# Fitting a helical minibinder to a sturgeon receptor

How can a small helical protein grip a surface built largely of loops, where hydrophobic side chains lie among charges and exposed backbone groups? Burying the first usually pays, but a polar group that loses its water needs a new partner. This site belongs to the interleukin-2 receptor subunit beta-like protein of Acipenser.

The target sequence, possibly a single domain, is: MAGFNLLILSISFCVFQSAAQSHQEGGSLKCVSDYKSTLSCAWNTTGKLRESSCRLHFTWTVSRRQKKLQRSETCELQDSPSDPLMQSCSVIAGGNQKWQTFTSITVITSRVKCGNSSQDAANITFKPSENVKMHPPFAPSIVDSTNITWSLNQSLISVYLQERVFQIRFKRKEKSWEDARVISEFRGQEWTRLNEKWLEQDAVYETQVRVKPRVHAGEWSEWSPVTEWRSQVGN

The 79-residue starting binder is: MISEDEREFRSAFSVLAKASKKAAKFAKKAAAKGLDKDEFFEEISKYFADNDLTEEEQLLIAKAAHKYILWKLDEAAKQ

Backbone model:
């Protein structure tokens, strides 16, 4: 059905063009911070794919002893290895200045500028305190087949993120992560003990851990690197 | 009887007060304003920006502030 295939293509193009132009032009921009020094944004470009290079501009105001100073940082957006429609980049915003801490940055404006266009391709404001994304924990350790322990890289942890929560997931090696059992730890302890009934003797399991601030708003970190172990339960 | 969250806050505040009367006075005053979580941490950020605090003072203030907010969130959840 050549006419029907062209109609499907035409309908897809019309619906695609209408949907793309009305809802996806400029893409979506999402920004996070580790609440220590780093600002990062990811930009979804599905509305209009451009060959020109794009830059991300961050602007914010800091106050010190009632003086207000405007700051800015810029980075070049780069393609995500995992998603060709996503671009991202990061900057260091907190600086090493003794009198200025990252917590003095309350609101940030992020703008995407592409080529020589005078119009921003995307523009948002965000609060770092509401958009925290921590660095992932180190790969967990397994003790006695059922005790999972983990730790955070202390050099990457903001002093202003004193309360944390964790999620731990584990599965049989051959299973999908969609089938994983998830355990949440809300009191900040850096260990959990699995129920022996969840494990099969001599089976190989995989586990990962992620972290989120408990007080400040934000999103889960990326999952840690995977740790694999063979269950000795029942031996 | 006081909750475990309140007990943890009182302990953190006591450590702060022993380390710095000025910082403890600020923290107590900020808590008394009845600020929501975001406003409360904005107040703390202004204090950090306006004062030359040691790393220890910043850490102790952060610990007490987090325990305070957890205590208040827990109280709100029980109502």
């Amino acid at each position: 059905m050549a006419g029907f295939n062209l109609l499907i293509l035409s309908i897809s193009f019309c619906v695609f063009q209408s949907a793309a132009q009305s809802h996806q032009e400029g893409g979506s921009l999402k920004c996070v911070s580790d609440y220590k020094s780093t600002l990062s944004c990811a930009w979804n470009t599905t509305g209009k794919l451009r060959e020109s290079s794009c830059r991300l501009h961050f602007t914010w105001t800091v106050s010190r002893r009632q003086k207000k100073l405007q700051r800015s940082e810029t980075c070049e957006l780069q393609d995500s290895p995992s998603d060709p429609l996503m671009q991202s980049c990061s900057v260091i915003a907190g600086g090493n200045q003794k009198w200025q801490t990252f917590t003095s940055i309350t609101v940030i404006t992020s703008r995407v500028k592409c080529g020589n266009s005078s119009q921003d391709a995307a523009n948002i404001t965000f609060k770092p305190s509401e958009n925290v994304k921590m660095h992932p924990p180190f790969a967990p350790s397994i003790v006695d087949s059922t005790n999972i322990t983990w730790s955070l890289n202390q050099s990457l942890i903001s002093v202003y993120l004193q309360e944390r929560v964790f999620q731990i997931r584990f599965k049989r090696k051959e299973k999908s992560w969609e089938d994983a059992r998830v355990i949440s730890e809300f009191r900040g302890q850096e260990w959990t003990r699995l129920n022996e009934k969840w494990l099969e003797q001599d089976a190989v399991y995989e586990t990962q851990v992620r972290v989120k601030p408990r007080v400040h708003a934000g999103e889960w970190s990326e999952w840690s690197p995977v740790t694999e172990w063979r269950s000795q339960v029942g031996n | 009887m006081i909750s475990e969250d309140e007990r943890e806050f009182r302990s953190a505040f006591s450590v702060l007060a022993k380390a710095s009367k000025k910082a403890a006075k600020f923290a107590k005053k900020a808590a008394a304003k009845g600020l929501d979580k975001d406003e409360f941490f904005e107040e703390i950020s202004k204090y950090f920006a306006d004062n030359d605090l040691t790393e220890e003072e910043q850490l102790l203030i952060a610990k007490a502030a987090h325990k305070y907010i957890l205590w208040k969130l827990d109280e709100a959840a029980k109502q």

All structures and changes in binding here come from computer prediction, with nothing measured at the bench. Each round makes one replacement in the template, meaning the best binder so far.

## 1. Phe41Val

What happens when valine replaces Phe41 in helix 3?

The result is a large predicted loss. Phenylalanine rests against target Val215 and His216, whereas the variant cannot be placed reliably on the receptor. Valine is probably too short to fill the ring's space.

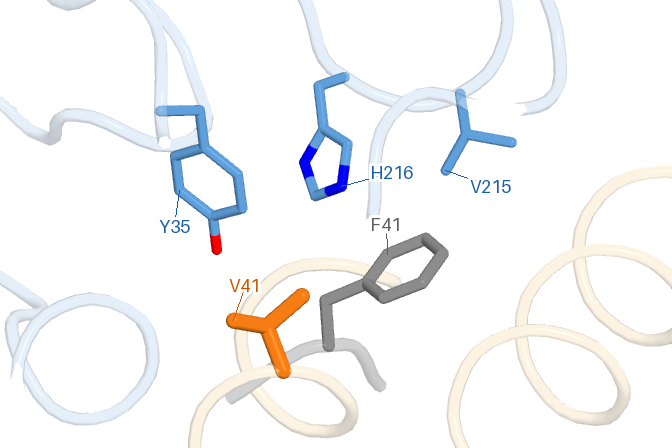
Phe41Val is shown with target Tyr35, Val215 and His216, with the old side chain gray, the new one orange and target residues blue. Only one of the repeated predictions is pictured each time, with dashes for its possible hydrogen bonds; the text goes by what most predictions agree on, which may be fewer bonds.

## 2. Leu70Phe

How does the binder respond to phenylalanine in place of Leu70, in helix 4?

The modelled interaction gets much weaker. Leucine fits against target Glu163, Arg214 and Val215. The variant's placement is uncertain, but a wider, rigid ring may not suit that space.

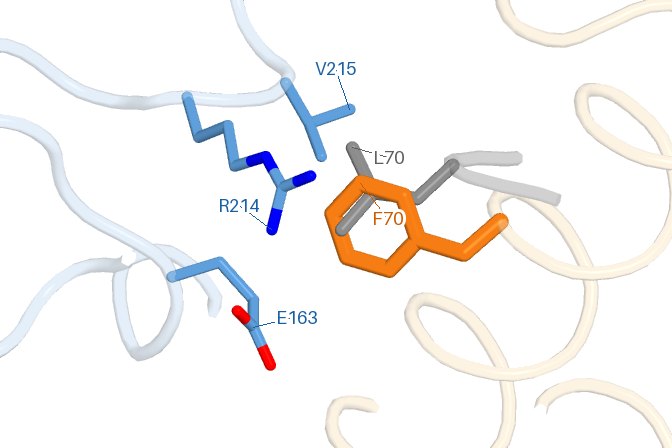
Leu70Phe appears beside target Glu163, Arg214 and Val215.

## 3. Asn51Gln

What does lengthening the binder's loop residue Asn51 to glutamine do?

It makes a much poorer predicted binder. Asn51 has no consistent partner on the target and the variant has no dependable placement, so contacts do not explain the loss.

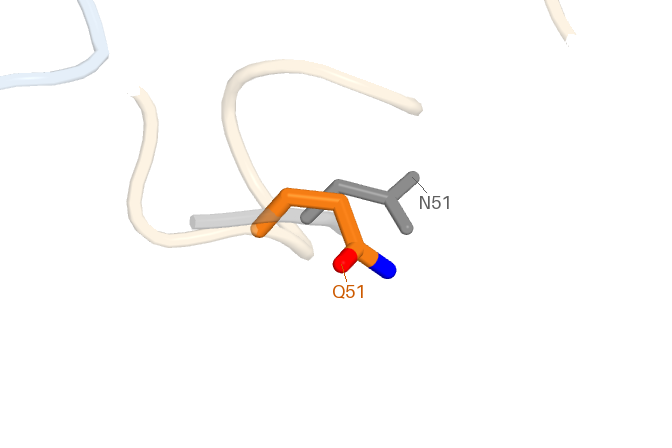
Asn51Gln is shown with no target residue near enough to draw.

## 4. Gln58Val

How does valine compare with Gln58 in helix 4?

It brings a large predicted loss. Gln58 makes no lasting target contact, and the variant's position is unresolved. Valine's low helix propensity is one possible cause. The starting design remains the template.

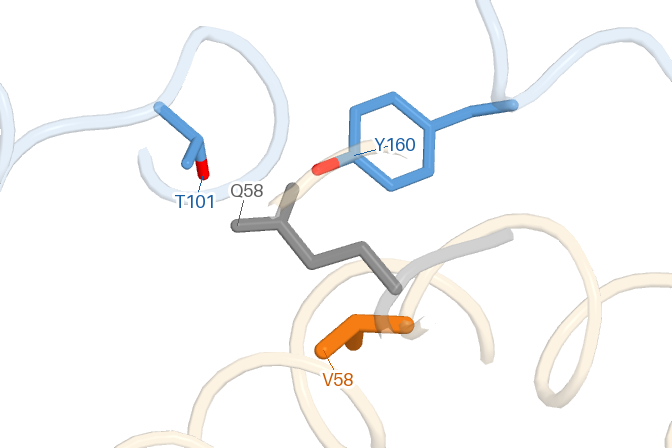
Gln58Val, with the variant overlaid on the earlier pose, is shown near target Thr101 and Tyr160.

## 5. Ser45Asp

What follows when Ser45 in helix 3 becomes a charged aspartate?

This is a predicted gain, and Ser45Asp enters the template. Serine touches target Thr103 and hydrogen-bonds to its backbone. Aspartate still touches Thr103, but bonds to target Tyr160 and to both the backbone and side chain of target Ser104. Its carboxylate plausibly suits this cluster of hydrogen-bond donors.

The binder also shifts, which may contribute: its Gln58 gains a hydrogen bond to target Gln100, while its Lys37 stops packing against target Val215.

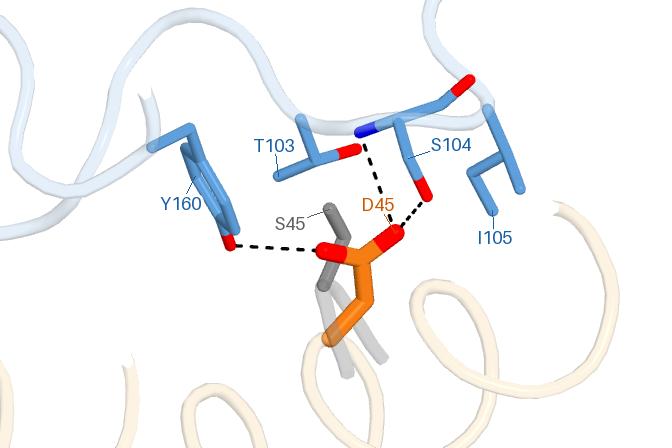
Ser45Asp is drawn among target Thr103, Ser104, Ile105 and Tyr160.

## 6. Glu42Asn

Does it matter if Glu42 in helix 3 becomes a shorter, neutral asparagine?

Predicted binding is about the same, so the template keeps glutamate. Glu42 lies against target Ile105, while asparagine only grazes target Ser104 and Ile105. That contact seems to contribute little.

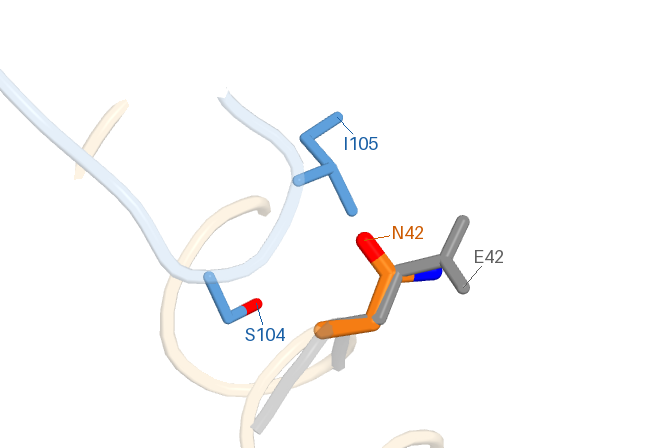
Glu42Asn is shown next to target Ser104 and Ile105.

## 7. Leu73Arg

What comes of exchanging Leu73 in helix 4 for arginine?

The modelled interaction gets stronger, and Leu73Arg is carried forward. Leucine has no regular target contact, but arginine hydrogen-bonds to the backbone of target Arg214 and Val215. Its length and donor groups probably let it reach carbonyls that leucine cannot use. Meanwhile, binder Asp45 settles against target Ser104, and binder Lys37 loses its bond to the Val215 backbone.

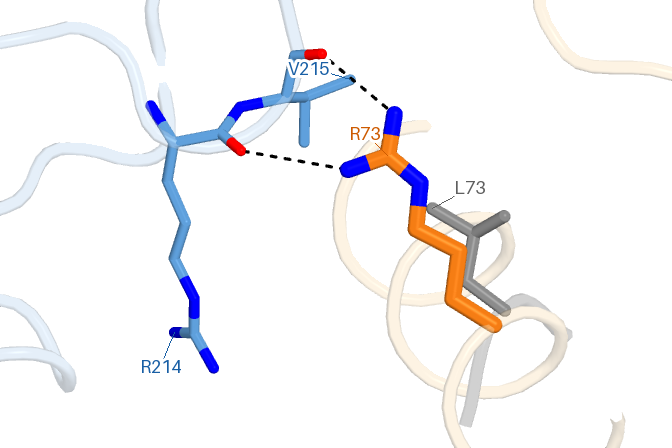
Leu73Arg appears with target Arg214 and Val215.

## 8. Asp45Thr

How does threonine fare in place of Asp45?

The variant is a poorer predicted binder, so aspartate stays. In this template, Asp45 bonds to target Ser104 and Tyr160 and to the backbone of target Ser104 and Ile105. Threonine bonds to target Thr103 and Tyr160, and the link from binder Gln58 to target Gln100 disappears. Its branched shape may fit this polar patch less well.

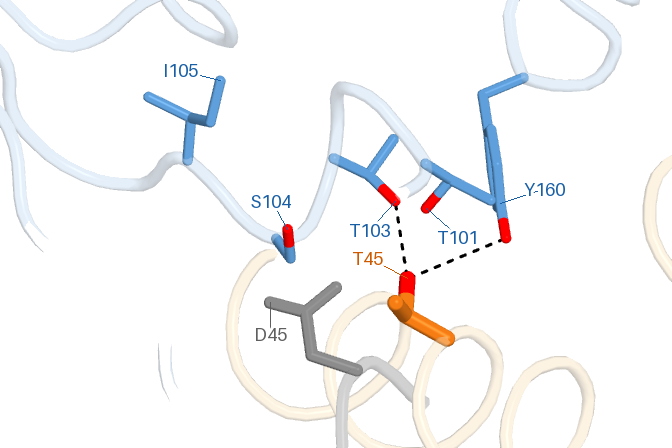
Asp45Thr is shown with target Thr101, Thr103, Ser104, Ile105 and Tyr160.

## 9. Ile69Ala

What is the effect of trimming Ile69 in helix 4 to alanine?

A large predicted loss follows. Either side chain only brushes target Val215, so direct contact explains little. Elsewhere, binder His66 loses its packing with target Gln162, binder Arg73 loses its bond to the Val215 backbone, and binder Lys67 and Arg73 end up near the like-charged target Arg214. Isoleucine may therefore help position its neighbours.

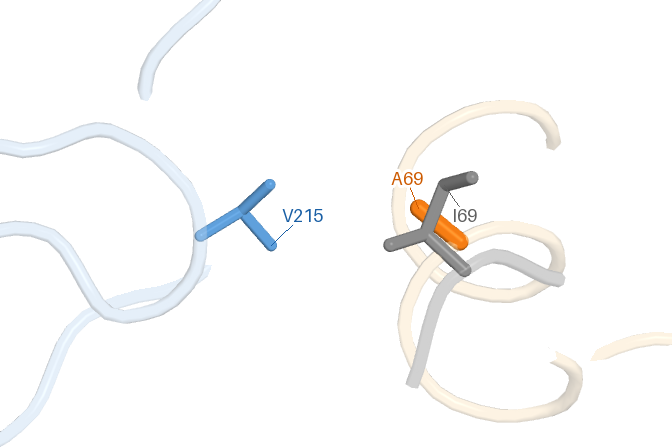
Ile69Ala is drawn beside target Val215.

## 10. Leu70Phe

What does Leu70Phe do now that the template carries Ser45Asp + Leu73Arg?

It again gives a much poorer predicted binder. Leucine meets target Glu163, Arg214 and Val215, but phenylalanine retains only Arg214. Binder His66 and Arg73 lose the same contacts as in round 9, although binder Gln58 gains a bond to the backbone of target Lys98. Both attempts suggest that shape matters here more than hydrophobic bulk.

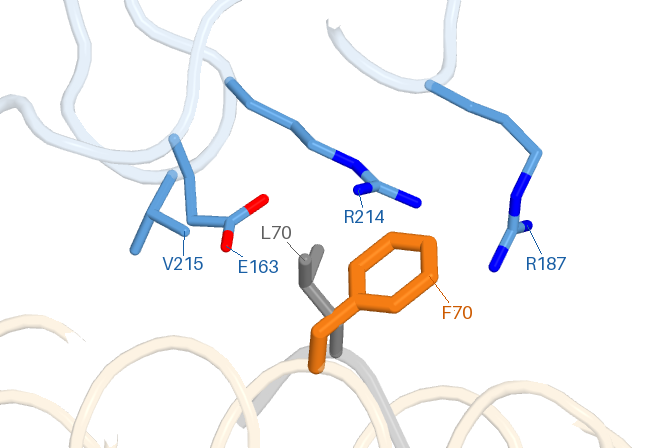
Leu70Phe is shown among target Glu163, Arg187, Arg214 and Val215.

## 11. Glu42Arg

What if arginine reverses the charge of Glu42?

The modelled interaction is essentially unchanged, and the template stands. Both side chains lean on target Ile105. Binder Asp38 no longer sits near the like-charged target Glu130, with no evident benefit. Together with round 6, this suggests that position 42 is indifferent to charge.

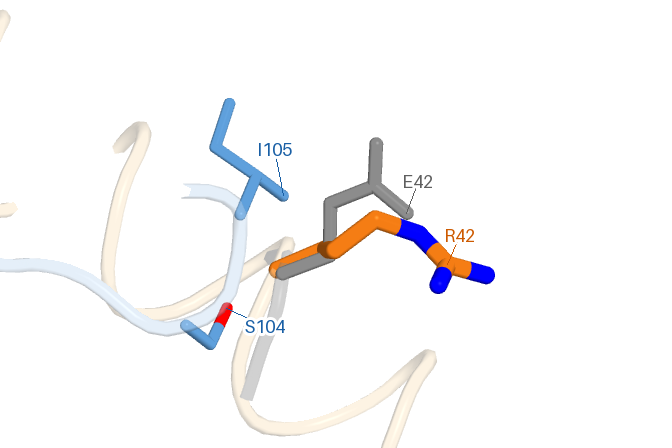
Glu42Arg appears near target Ser104 and Ile105.

## 12. Ala62Gly

What results from turning Ala62 in helix 4 into glycine?

The predicted loss is large. Alanine's methyl group nestles against target Val159, whereas glycine hardly reaches target Val159 or Gln162. A new contact between binder His66 and target Leu161 does not compensate. Glycine probably leaves a gap and may also loosen the helix.

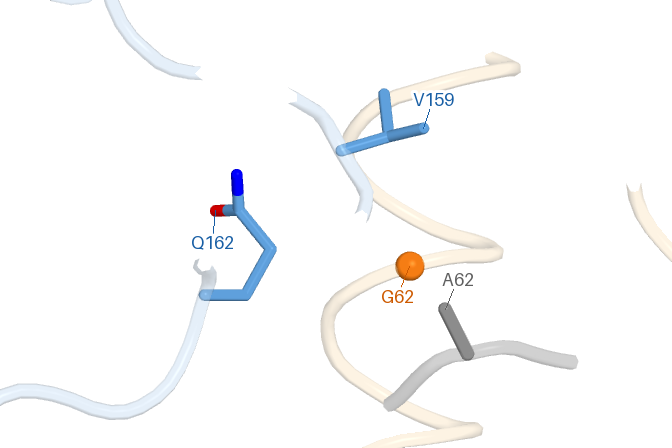
Ala62Gly is shown with target Val159 and Gln162.

## 13. Leu59Met

How does flexible methionine compare with Leu59 in helix 4?

There is no clear predicted gain or loss, and leucine stays. Leucine touches target Val159 and Gln162, while methionine keeps only Gln162. Reaching Val159 from this position appears dispensable.

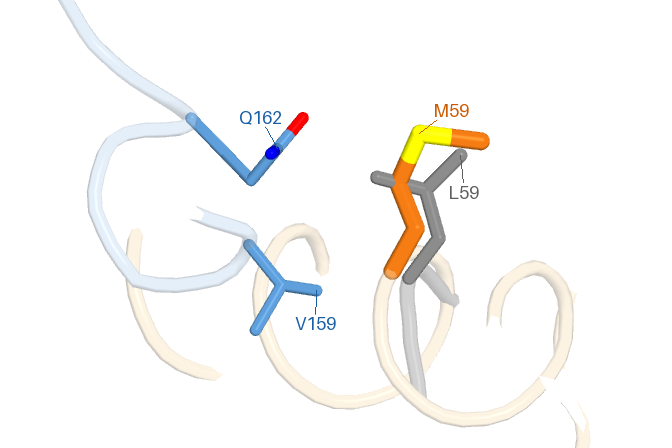
Leu59Met is drawn alongside target Val159 and Gln162.

## 14. His66Gln

What changes when glutamine takes the place of His66 in helix 4?

The variant is a better predicted binder and becomes the template. Both residues lie against target Tyr160, Gln162, Glu163 and Val215. Histidine hydrogen-bonds to the target backbone at Tyr160 and Gln162, while glutamine does so at Val159, Gln162 and Glu163. A flexible amide, able to donate and accept at once, seems to match this loop better.

The binder shifts as well. Its Asp38 leaves target Glu130 and bonds to target Ser129, and its Phe41 backbone bonds to target Tyr160. On the other hand, its Glu8 approaches the like-charged target Glu163, its Glu42 leaves target Ile105, and its Asp45 releases the backbone of target Ser104.

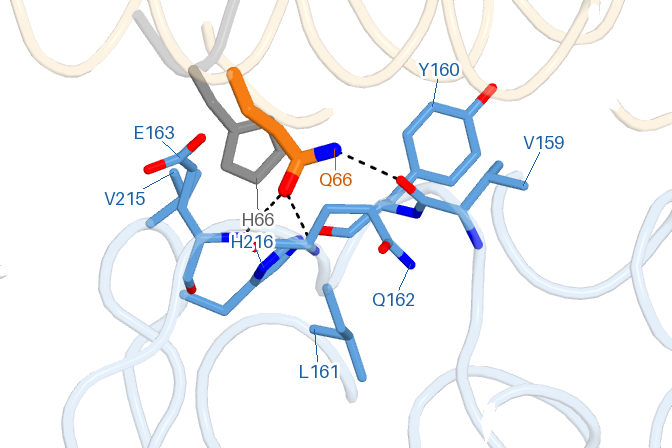
His66Gln is shown with target Val159 through Glu163, Val215 and His216.

## 15. Asp5Met

What does methionine do in place of Asp5, over in helix 1?

The modelled interaction becomes far weaker. Aspartate forms salt bridges with target Arg187 and Arg214, while methionine finds no stable partner. The salt bridge from binder Lys67 to target Glu163 also goes, as does the contact of binder Ile69 with target Val215. The negative charge probably anchors this side of the interface.

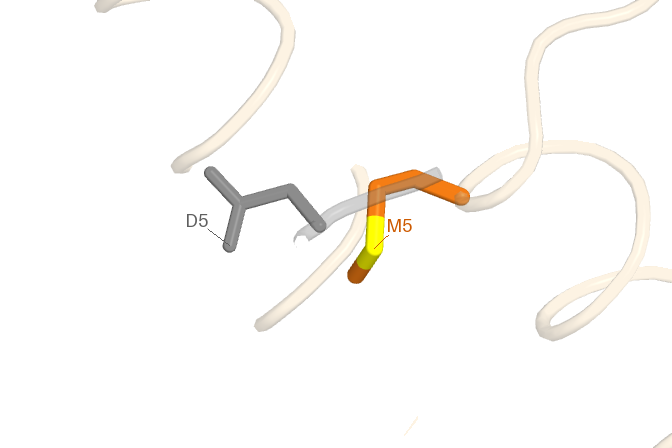
Asp5Met is shown with the old binder overlaid on the new pose and no target residue close enough to draw.

## 16. Asp45Ser

What happens if Asp45 returns to serine in the present template?

Predicted binding holds about level, and aspartate is retained. Asp45 now hydrogen-bonds to target Thr103 and Tyr160. Serine bonds to target Gln100 and Tyr160 and still touches Thr103. Aspartate's advantage in round 5 thus seems to depend on context, perhaps fading with the shift that accompanies His66Gln.

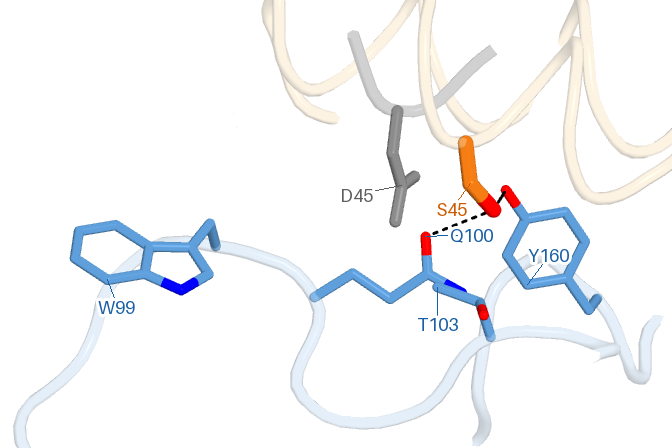
Asp45Ser appears with target Trp99, Gln100, Thr103 and Tyr160.

## 17. Leu59Tyr

How does the design fare with a bulky tyrosine replacing Leu59?

It is a comparable predicted binder, so the template is unchanged. Tyrosine gives up leucine's contact with target Val159, stays against target Gln162, and hydrogen-bonds to that glutamine through both side chain and backbone. Such bonds may merely replace ones made with water.

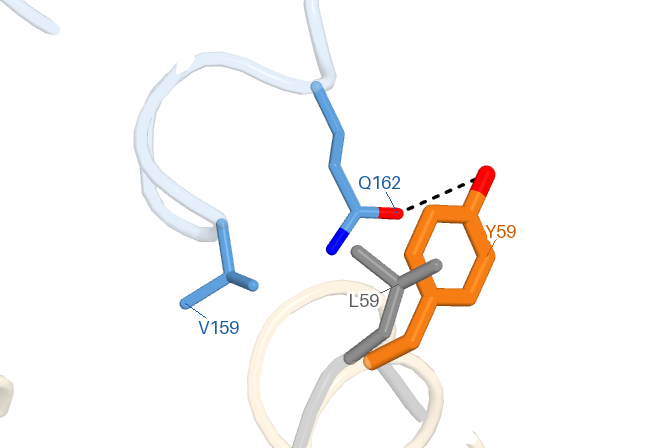
Leu59Tyr is shown beside target Val159 and Gln162.

## The final design and what the target favors

The best design carries Ser45Asp + His66Gln + Leu73Arg. It is a far better predicted binder than the start, and its interface is modelled with confidence.

Its sequence is: MISEDEREFRSAFSVLAKASKKAAKFAKKAAAKGLDKDEFFEEIDKYFADNDLTEEEQLLIAKAAQKYILWKRDEAAKQ

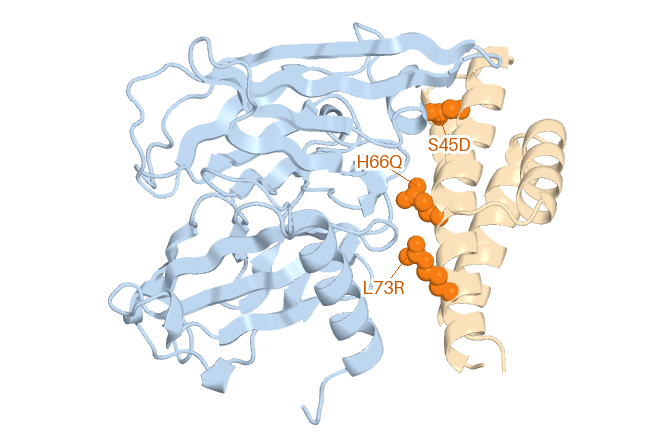
The whole final complex shows the target in pale blue and the binder in pale orange, with the Ser45Asp + His66Gln + Leu73Arg side chains as orange spheres.

The predictions favor a closely fitted hydrophobic centre: binder Phe41 against target Tyr160, Val215 and His216, binder Ala62 against target Val159 and Tyr160, and binder Ile69 and Leu70 around target Val215.

Around that centre, they favor polar side chains with specific partners. Binder Gln66 and Arg73 reach the target's loop backbone, and binder Asp5 pairs with target Arg187 and Arg214. Binder position 45 suits a small hydrogen-bonding residue facing target Thr103 and Tyr160: aspartate, or equally serine once Gln66 is present. Binder positions 42 and 59 tolerate the replacements tried.

The predictions argue against shrinking binder residues 41, 62 or 69, placing phenylalanine at 70 or threonine at 45, and trading the charge at 5 for a hydrophobic side chain. They also disfavor Asn51Gln and Gln58Val in the starting design, so a position without a steady target contact is not necessarily free to change.